# Reading the interface of a minibinder for a tail assembly chaperone

The target is a tail assembly chaperone, or possibly one domain of it. Its largely helical site combines nonpolar side chains with charged and polar ones.

Target sequence: MSLFKQYKTDKSLEKDGRVVEFGVDEETGEKITMTIARAGGGNAAFQRVMEVALKPHRRQIENDTIDAEVLRGIMVEVYAKTVVRDWSMVRDEGGALLDCTEDNIVYLFNLLPDLFAEVQTIAGAMVTFREGMLEADVKN

Starting binder, 79 residues: MTPRERELRRKVRRAHRRAEPHFGKHGVDIDPDRATARTAVDAILKVRTQTPDEEEAFKLFIQLLVAVLYLEEYLAAMA

Modelled complex:
Amino acid sequence: MSLFKQYKTDKSLEKDGRVVEFGVDEETGEKITMTIARAGGGNAAFQRVMEVALKPHRRQIENDTIDAEVLRGIMVEVYAKTVVRDWSMVRDEGGALLDCTEDNIVYLFNLLPDLFAEVQTIAGAMVTFREGMLEADVKN
Amino acid sequence: MTPRERELRRKVRRAHRRAEPHFGKHGVDIDPDRATARTAVDAILKVRTQTPDEEEAFKLFIQLLVAVLYLEEYLAAMA
């Protein structure tokens, strides 16, 4: 296997996202998916949005007076704006389908922190965005 | 070098010194004299926040990013 096959990424997937399967919806039999862009790398919006989101808090961050929960909330916001591009068959706790909006992404990641951690892992991994990788082969 | 630049570089080195004990665990390698916003963001991306130690690393890496941003903005304004 050449170094290009191992390490070359698809820049459009990094920016626009790869569809990643999370399971099957029990009511419909349809796949539960998210379209996940890269955190960093070829997704230039990630760093820019993070800098903007941190700006109101810089003094508290510098002075070590900021609550860790606020910092975590900022990261969820950055992922909602720049990493989660779309989803399908995502439901709230009561079973109603959720549209893929920034507010709903933040809601979901706050209720399901282990899901957010998994999305962070997927979005941070070069293999997620490797050229020629099949959708079903991108695990986690 | 202006006194303001010297102060900002000192703050970056201090933030780096506080963060450095967590670098190895998270696969981070940042030279305090070459730190950039990009390298600090890359470090932040490597941290999960599932344990108190991970939460501390996350906070310290963000503090490093903020120190670097103040320096970069000053240098850009002086150009």

All structures and outcomes here are computed rather than measured, and real binding may differ. Each candidate alters the best design so far and is compared with it. Residues belong to the binder unless marked as the target's.

## 1. Position 44

What does tryptophan in place of Ile44 do in helix 2?

The calculation strongly disfavors it. Isoleucine only grazes target Met50 and Met75. Tryptophan presses against both, but Val41, Phe58 and Lys59 lose packing contacts, suggesting that its bulk disturbs the surrounding fit.

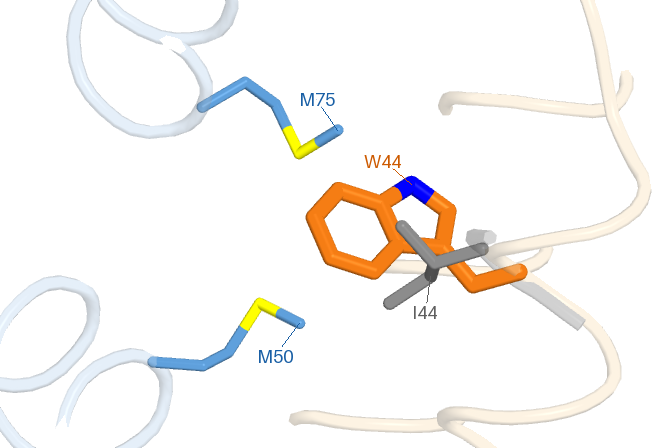
Tryptophan (orange) in place of Ile44 (gray), with target Met50 and Met75 (blue). Here and below, any dashes link polar atoms that lie close in one sampled model; the text follows the consensus of the predictions, so the two can differ.

## 2. Position 70

How does tryptophan in place of Tyr70 fare in helix 3?

It is disfavored. Either ring lies against target Arg58, so the contacts leave the difference unexplained.

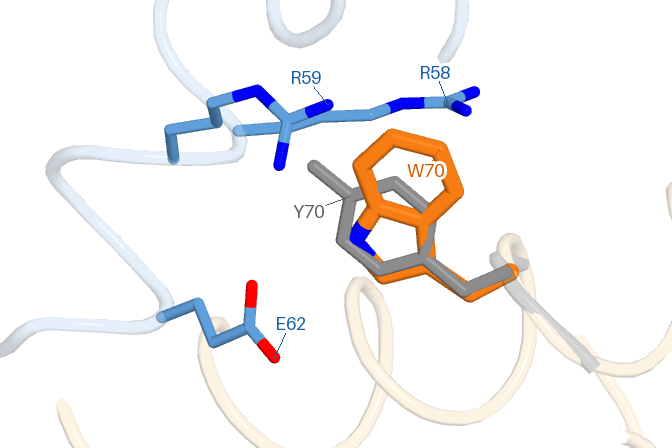
Tryptophan in place of Tyr70, with target Arg58, Arg59 and Glu62.

## 3. Position 69

What about tyrosine in place of Leu69, next door?

This candidate is strongly disfavored. Leucine rests against target Glu51 and Arg58, whereas with tyrosine the binder cannot be placed reliably. The longer, rigid side chain may fit poorly.

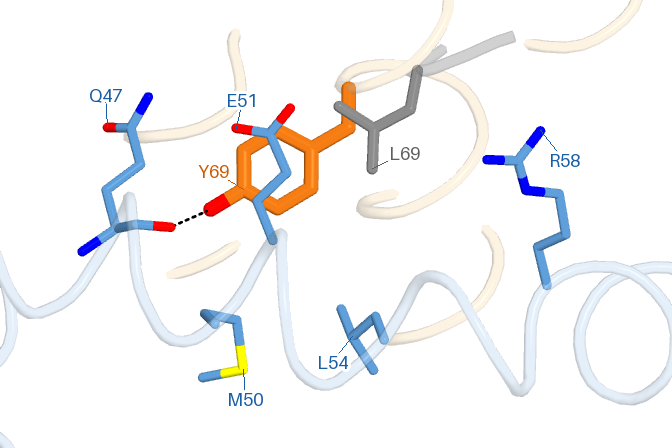
Tyrosine in place of Leu69, with target Glu51, Leu54 and Arg58.

## 4. Positions 37 and 66

What follows from glutamate in place of Ala37 and leucine in place of Val66?

The calculation strongly disfavors the pair. Ala37 in helix 2 brushes target Gln47 and Glu51, while Val66 in helix 3 meets target Arg58 and Ile61. With both replaced, the binder's placement becomes uncertain. Charge repulsion or crowding could be responsible, but neither replacement is tested alone.

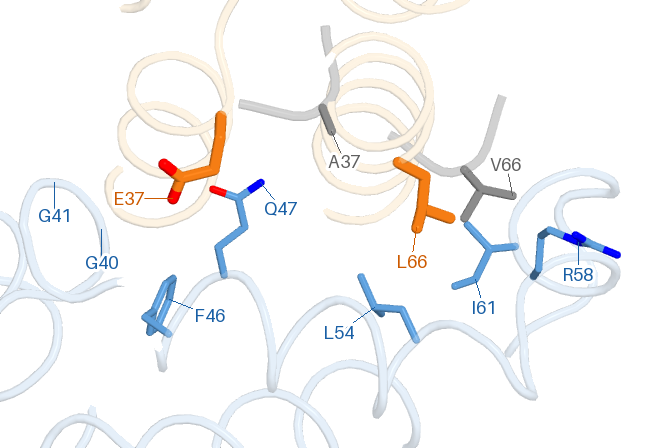
Glutamate in place of Ala37 and leucine in place of Val66, with target Gln47, Arg58 and Ile61.

## 5. Position 37

How does serine in place of Ala37 compare?

It is favored and carried forward. Serine turns a glancing contact with target Gln47 into a hydrogen bond, probably because its hydroxyl offers the amide a partner while adding little bulk.

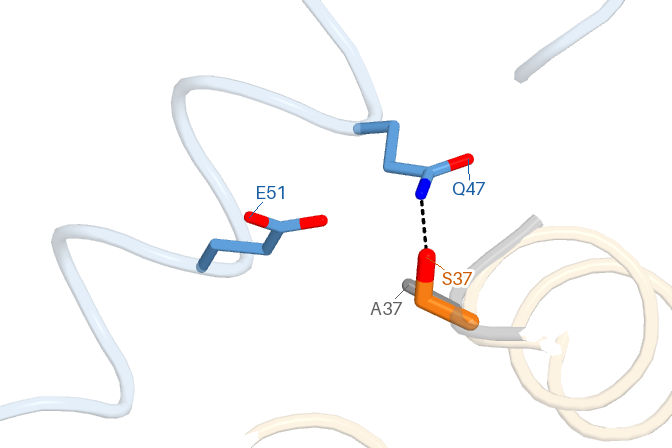
Serine in place of Ala37, with target Gln47 and Glu51.

## 6. Positions 41 and 45

What happens in helix 2 with isoleucine in place of Val41 and methionine in place of Leu45?

Together they are disfavored. Isoleucine keeps valine's contacts with target Phe46, Gln47 and Met50, while methionine retains target Ala39 but loses target Phe46. Gln50 gains a hydrogen bond to target Asp114, and Arg48 stops packing against target Gln120. The lost packing may matter, though neither replacement can be singled out.

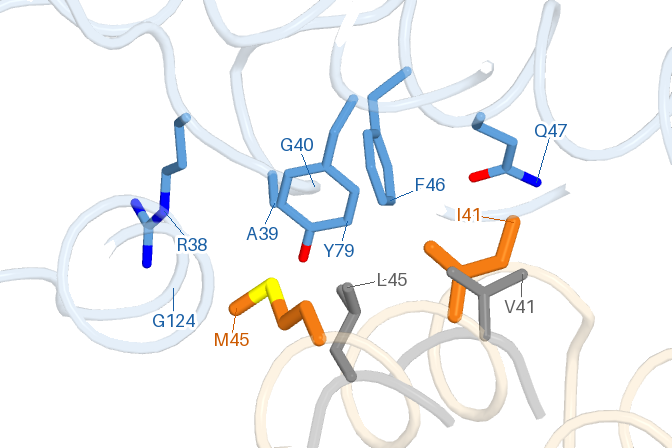
Isoleucine in place of Val41 and methionine in place of Leu45, with target Ala39, Phe46 and Gln47.

## 7. Position 69

What does phenylalanine in place of Leu69 do?

The calculation disfavors it. Contact with target Glu51 and Arg58 persists, but Glu73 now sits near the like charge of target Glu51. Taken with tyrosine's result, this suggests that rings suit the position less well than leucine.

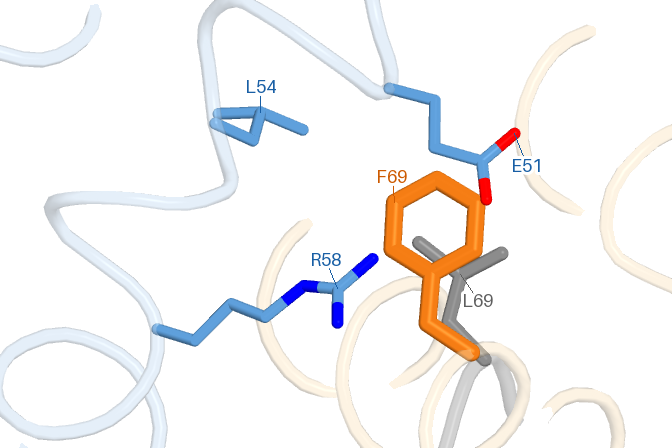
Phenylalanine in place of Leu69, with target Glu51, Leu54 and Arg58.

## 8. Position 48

How does lysine in place of Arg48 fare in the loop after helix 2?

The calculation is roughly indifferent, so arginine stays. Arginine hydrogen-bonds to target Thr121 and the backbone of target Gln120, whereas lysine simply leans on target Thr121. Those bonds appear dispensable here.

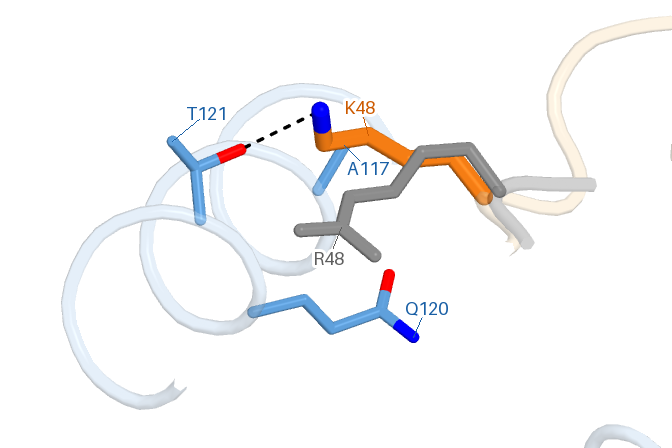
Lysine in place of Arg48, with target Ala117, Gln120 and Thr121.

## 9. Position 63

What comes of phenylalanine in place of Gln63 in helix 3?

It is strongly disfavored. Glutamine hydrogen-bonds to target Asp64 and the backbone of target Ile61, which a phenyl ring cannot do. Phenylalanine finds no lasting partner, the binder shifts, Lys59 loses its salt bridge to target Asp64, and Ile62 leaves target Ile61. Glutamine probably helps align this helix.

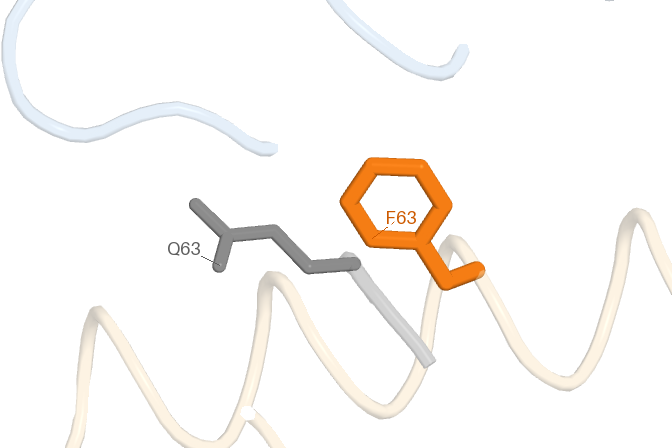
Phenylalanine in place of Gln63, with the old binder laid onto the new pose.

## 10. Position 66

What is the effect of glutamate in place of Val66?

The calculation strongly disfavors this replacement. Valine nestles against target Arg58 and Ile61, but glutamate yields no dependable arrangement of the complex. Despite the nearby arginine, the spot seems to suit a compact nonpolar group.

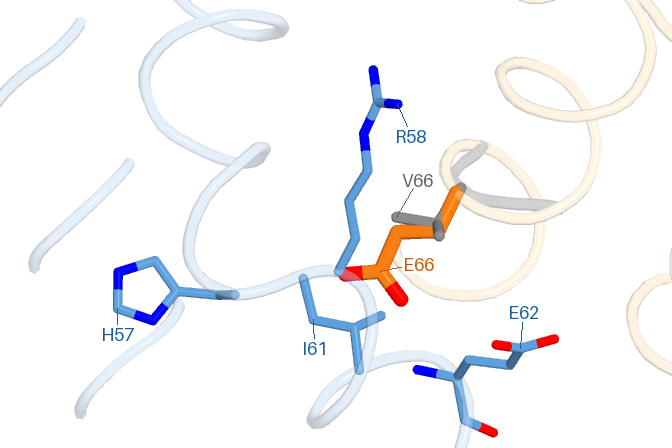
Glutamate in place of Val66, laid onto the earlier pose, with target Arg58, Ile61 and Glu62.

## 11. Position 55

What about methionine in place of Glu55 in helix 3?

This candidate is favored and becomes the best design so far. Glutamate has no consistent partner, while methionine lies along target Ala68, Glu69 and Arg72, plausibly covering their nonpolar portions. Thr49 also gains packing against target Arg72, and Gln50 a hydrogen bond to target Asp114.

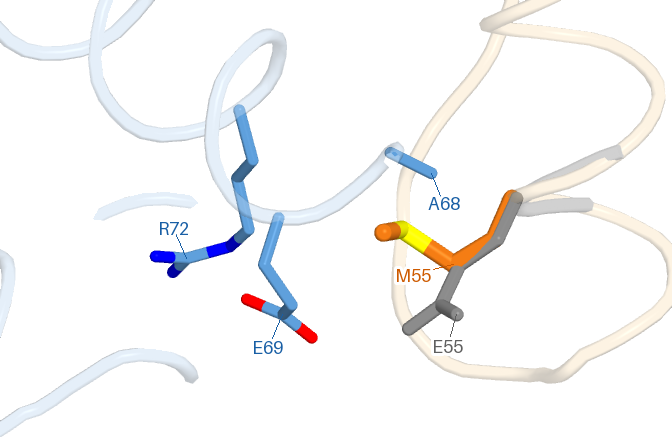
Methionine in place of Glu55, with target Ala68, Glu69 and Arg72.

## 12. Positions 35 and 50

How do valine in place of Ala35 and leucine in place of Gln50, both in loops, compare?

The pair is about neutral and is not kept. Neither residue at 35 engages the target steadily. Leucine keeps contact with target Ala117 and trades the hydrogen bond to target Asp114 for packing against target Pro113 and Asp114. Thr49 and Lys59 add contacts, so gains and losses may cancel.

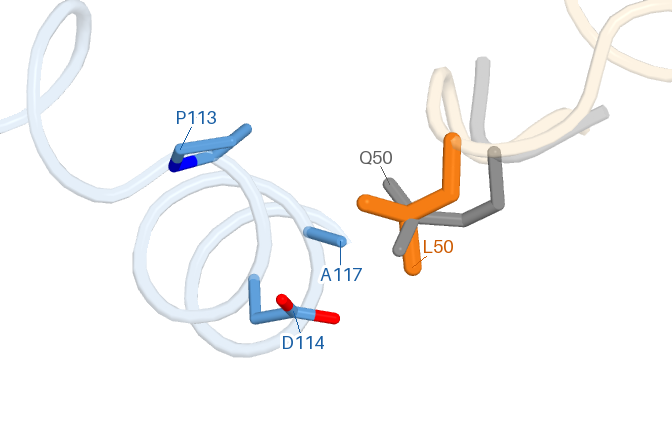
Leucine in place of Gln50, with target Pro113, Asp114 and Ala117.

## 13. Positions 45 and 58

What results from glycine in place of Leu45 and leucine in place of Phe58?

The calculation favors the pair, and both are kept. Glycine only skims target Ala39 and Phe46, where leucine packed. In helix 3, Leu58 retains target Met75 but gives up target Leu71 and Arg72.

Elsewhere, Ile44 settles against target Met50, Asp42 hydrogen-bonds to the backbone of target Gly41, and Thr49 exchanges packing for a backbone hydrogen bond with target Arg72. Arg48 loses its bond to target Gln120. Smaller side chains may let the binder seat differently, but neither replacement earns the credit alone.

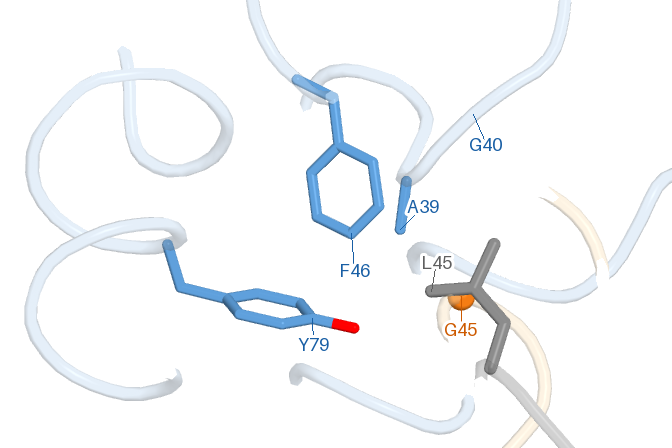
Glycine in place of Leu45, with target Ala39, Gly40, Phe46 and Tyr79.

## 14. Position 38

What does glutamine in place of Arg38 do in helix 2?

It is neither favored nor disfavored, and arginine remains. Both make only faint contact with target Gly41 and Gln47, which may explain the indifference.

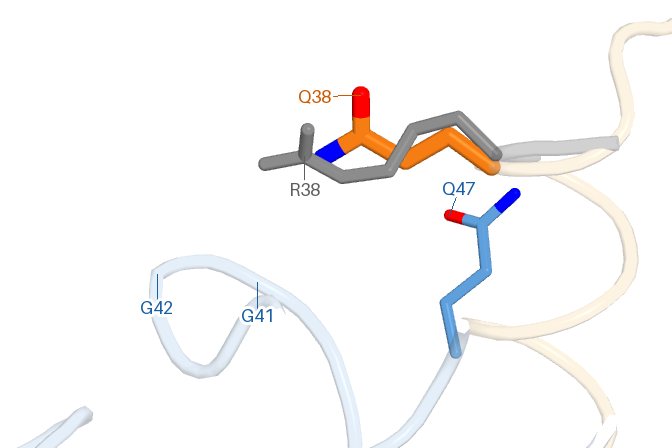
Glutamine in place of Arg38, with target Gly41, Gly42 and Gln47.

## 15. Position 65

How does arginine in place of Leu65 fare in helix 3?

It is disfavored. Packing against target Met50 gives way to a salt bridge with target Glu51. Although Arg38 now rests on target Gln47, Ser37 loses its hydrogen bond there, and Thr49 loses its bonds to target Arg72. The new charge pair apparently cannot repay these losses.

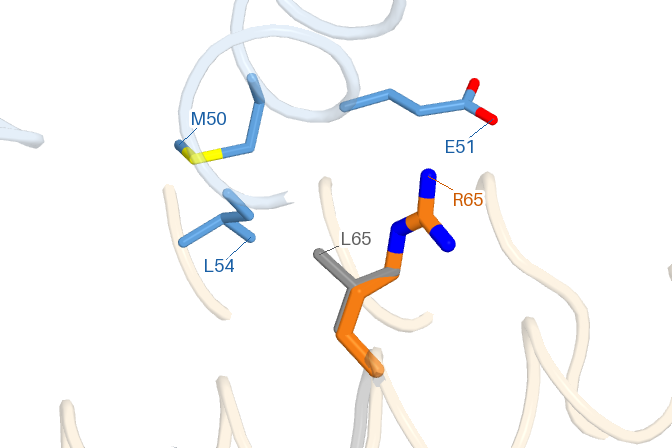
Arginine in place of Leu65, with target Met50, Glu51 and Leu54.

## 16. Positions 45 and 70

What follows from phenylalanine in place of Gly45 and lysine in place of Tyr70?

The calculation disfavors the combination. Where glycine made little contact, phenylalanine covers target Ala39, Gly40, Phe46 and Gly124. Lysine swaps tyrosine's contact with target Arg58 for a salt bridge to target Glu62. Asp42 and Thr49 lose hydrogen bonds involving backbone, which may outweigh the gains, though either replacement could be responsible.

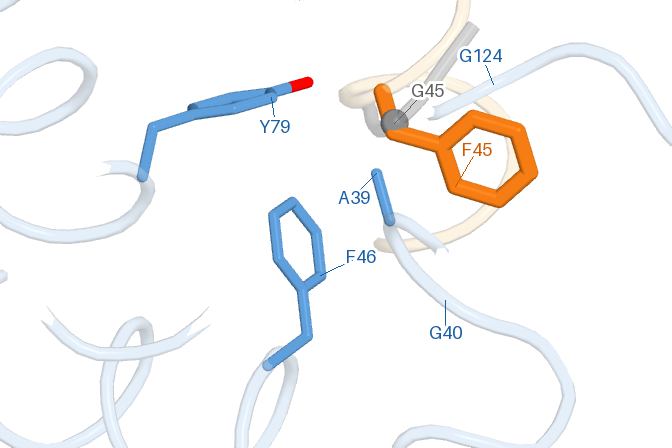
Phenylalanine in place of Gly45, with target Ala39, Gly40, Phe46 and Gly124.

## 17. Position 44

How does tryptophan in place of Ile44 fare among its present neighbors?

It is disfavored. Isoleucine already sits against target Met50. Tryptophan also reaches target Phe46, Met75 and Val78, and Leu65 gains target Leu54. These added contacts do not explain the result, though the ring may be too bulky in both settings.

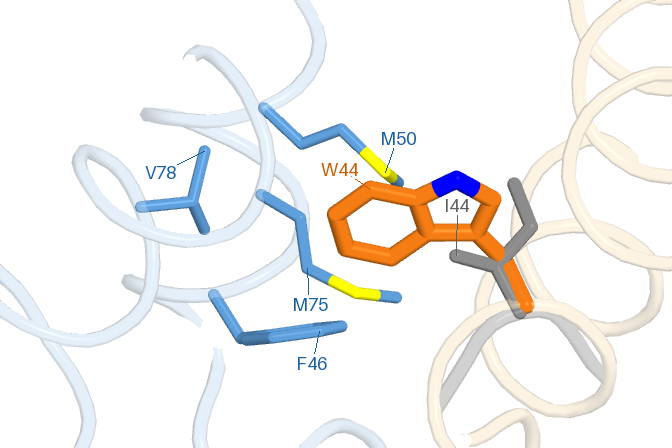
Tryptophan in place of Ile44, with target Phe46, Met50, Met75 and Val78.

## What this target wants

The best design overall is candidate 13, which carries Ser37, Gly45, Met55 and Leu58. The calculation strongly favors it over the start and predicts its interface with confidence.

Final sequence: MTPRERELRRKVRRAHRRAEPHFGKHGVDIDPDRATSRTAVDAIGKVRTQTPDEMEALKLFIQLLVAVLYLEEYLAAMA

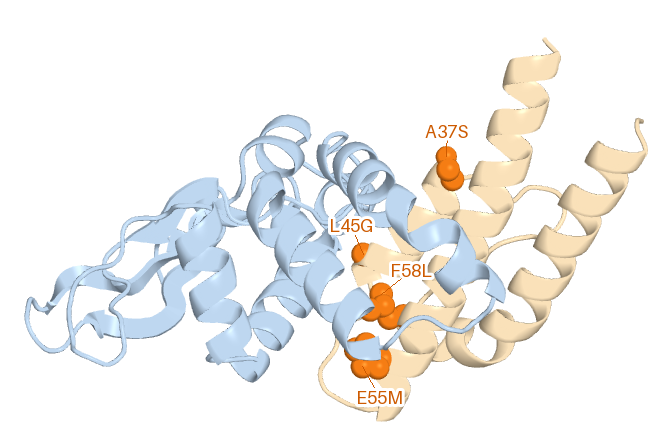
The final complex, with the target pale blue, the binder pale orange and side chains that differ from the start as orange spheres.

The predictions favor moderately sized nonpolar side chains along helix 3. Met55, Leu58, Ile62, Leu65, Val66 and Leu69 cover the target surface from Met50 to Met75, while Val41 and Ile44 in helix 2 meet target Phe46 and Met50. Gly45 and Leu58 are supported only as a pair.

Around this packing, the predictions favor small, polar Ser37 facing target Gln47, the Gln63 amide facing target Ile61 and Asp64, and Tyr70 against target Arg58. Asp42 and loop residues 48 to 50 add hydrogen bonds, with some freedom at 48 and 50. Modelled salt bridges, whose residues were never varied, join Lys11 to target Glu62, Lys59 and Arg18 to target Asp64, and Glu73 to target Arg58.

The predictions argue against tryptophan at 44 or 70, aromatic rings at 63 or 69, arginine at 65 and glutamate at 66. They favor judging a side chain by its effect on the whole interface as well as by its own contacts.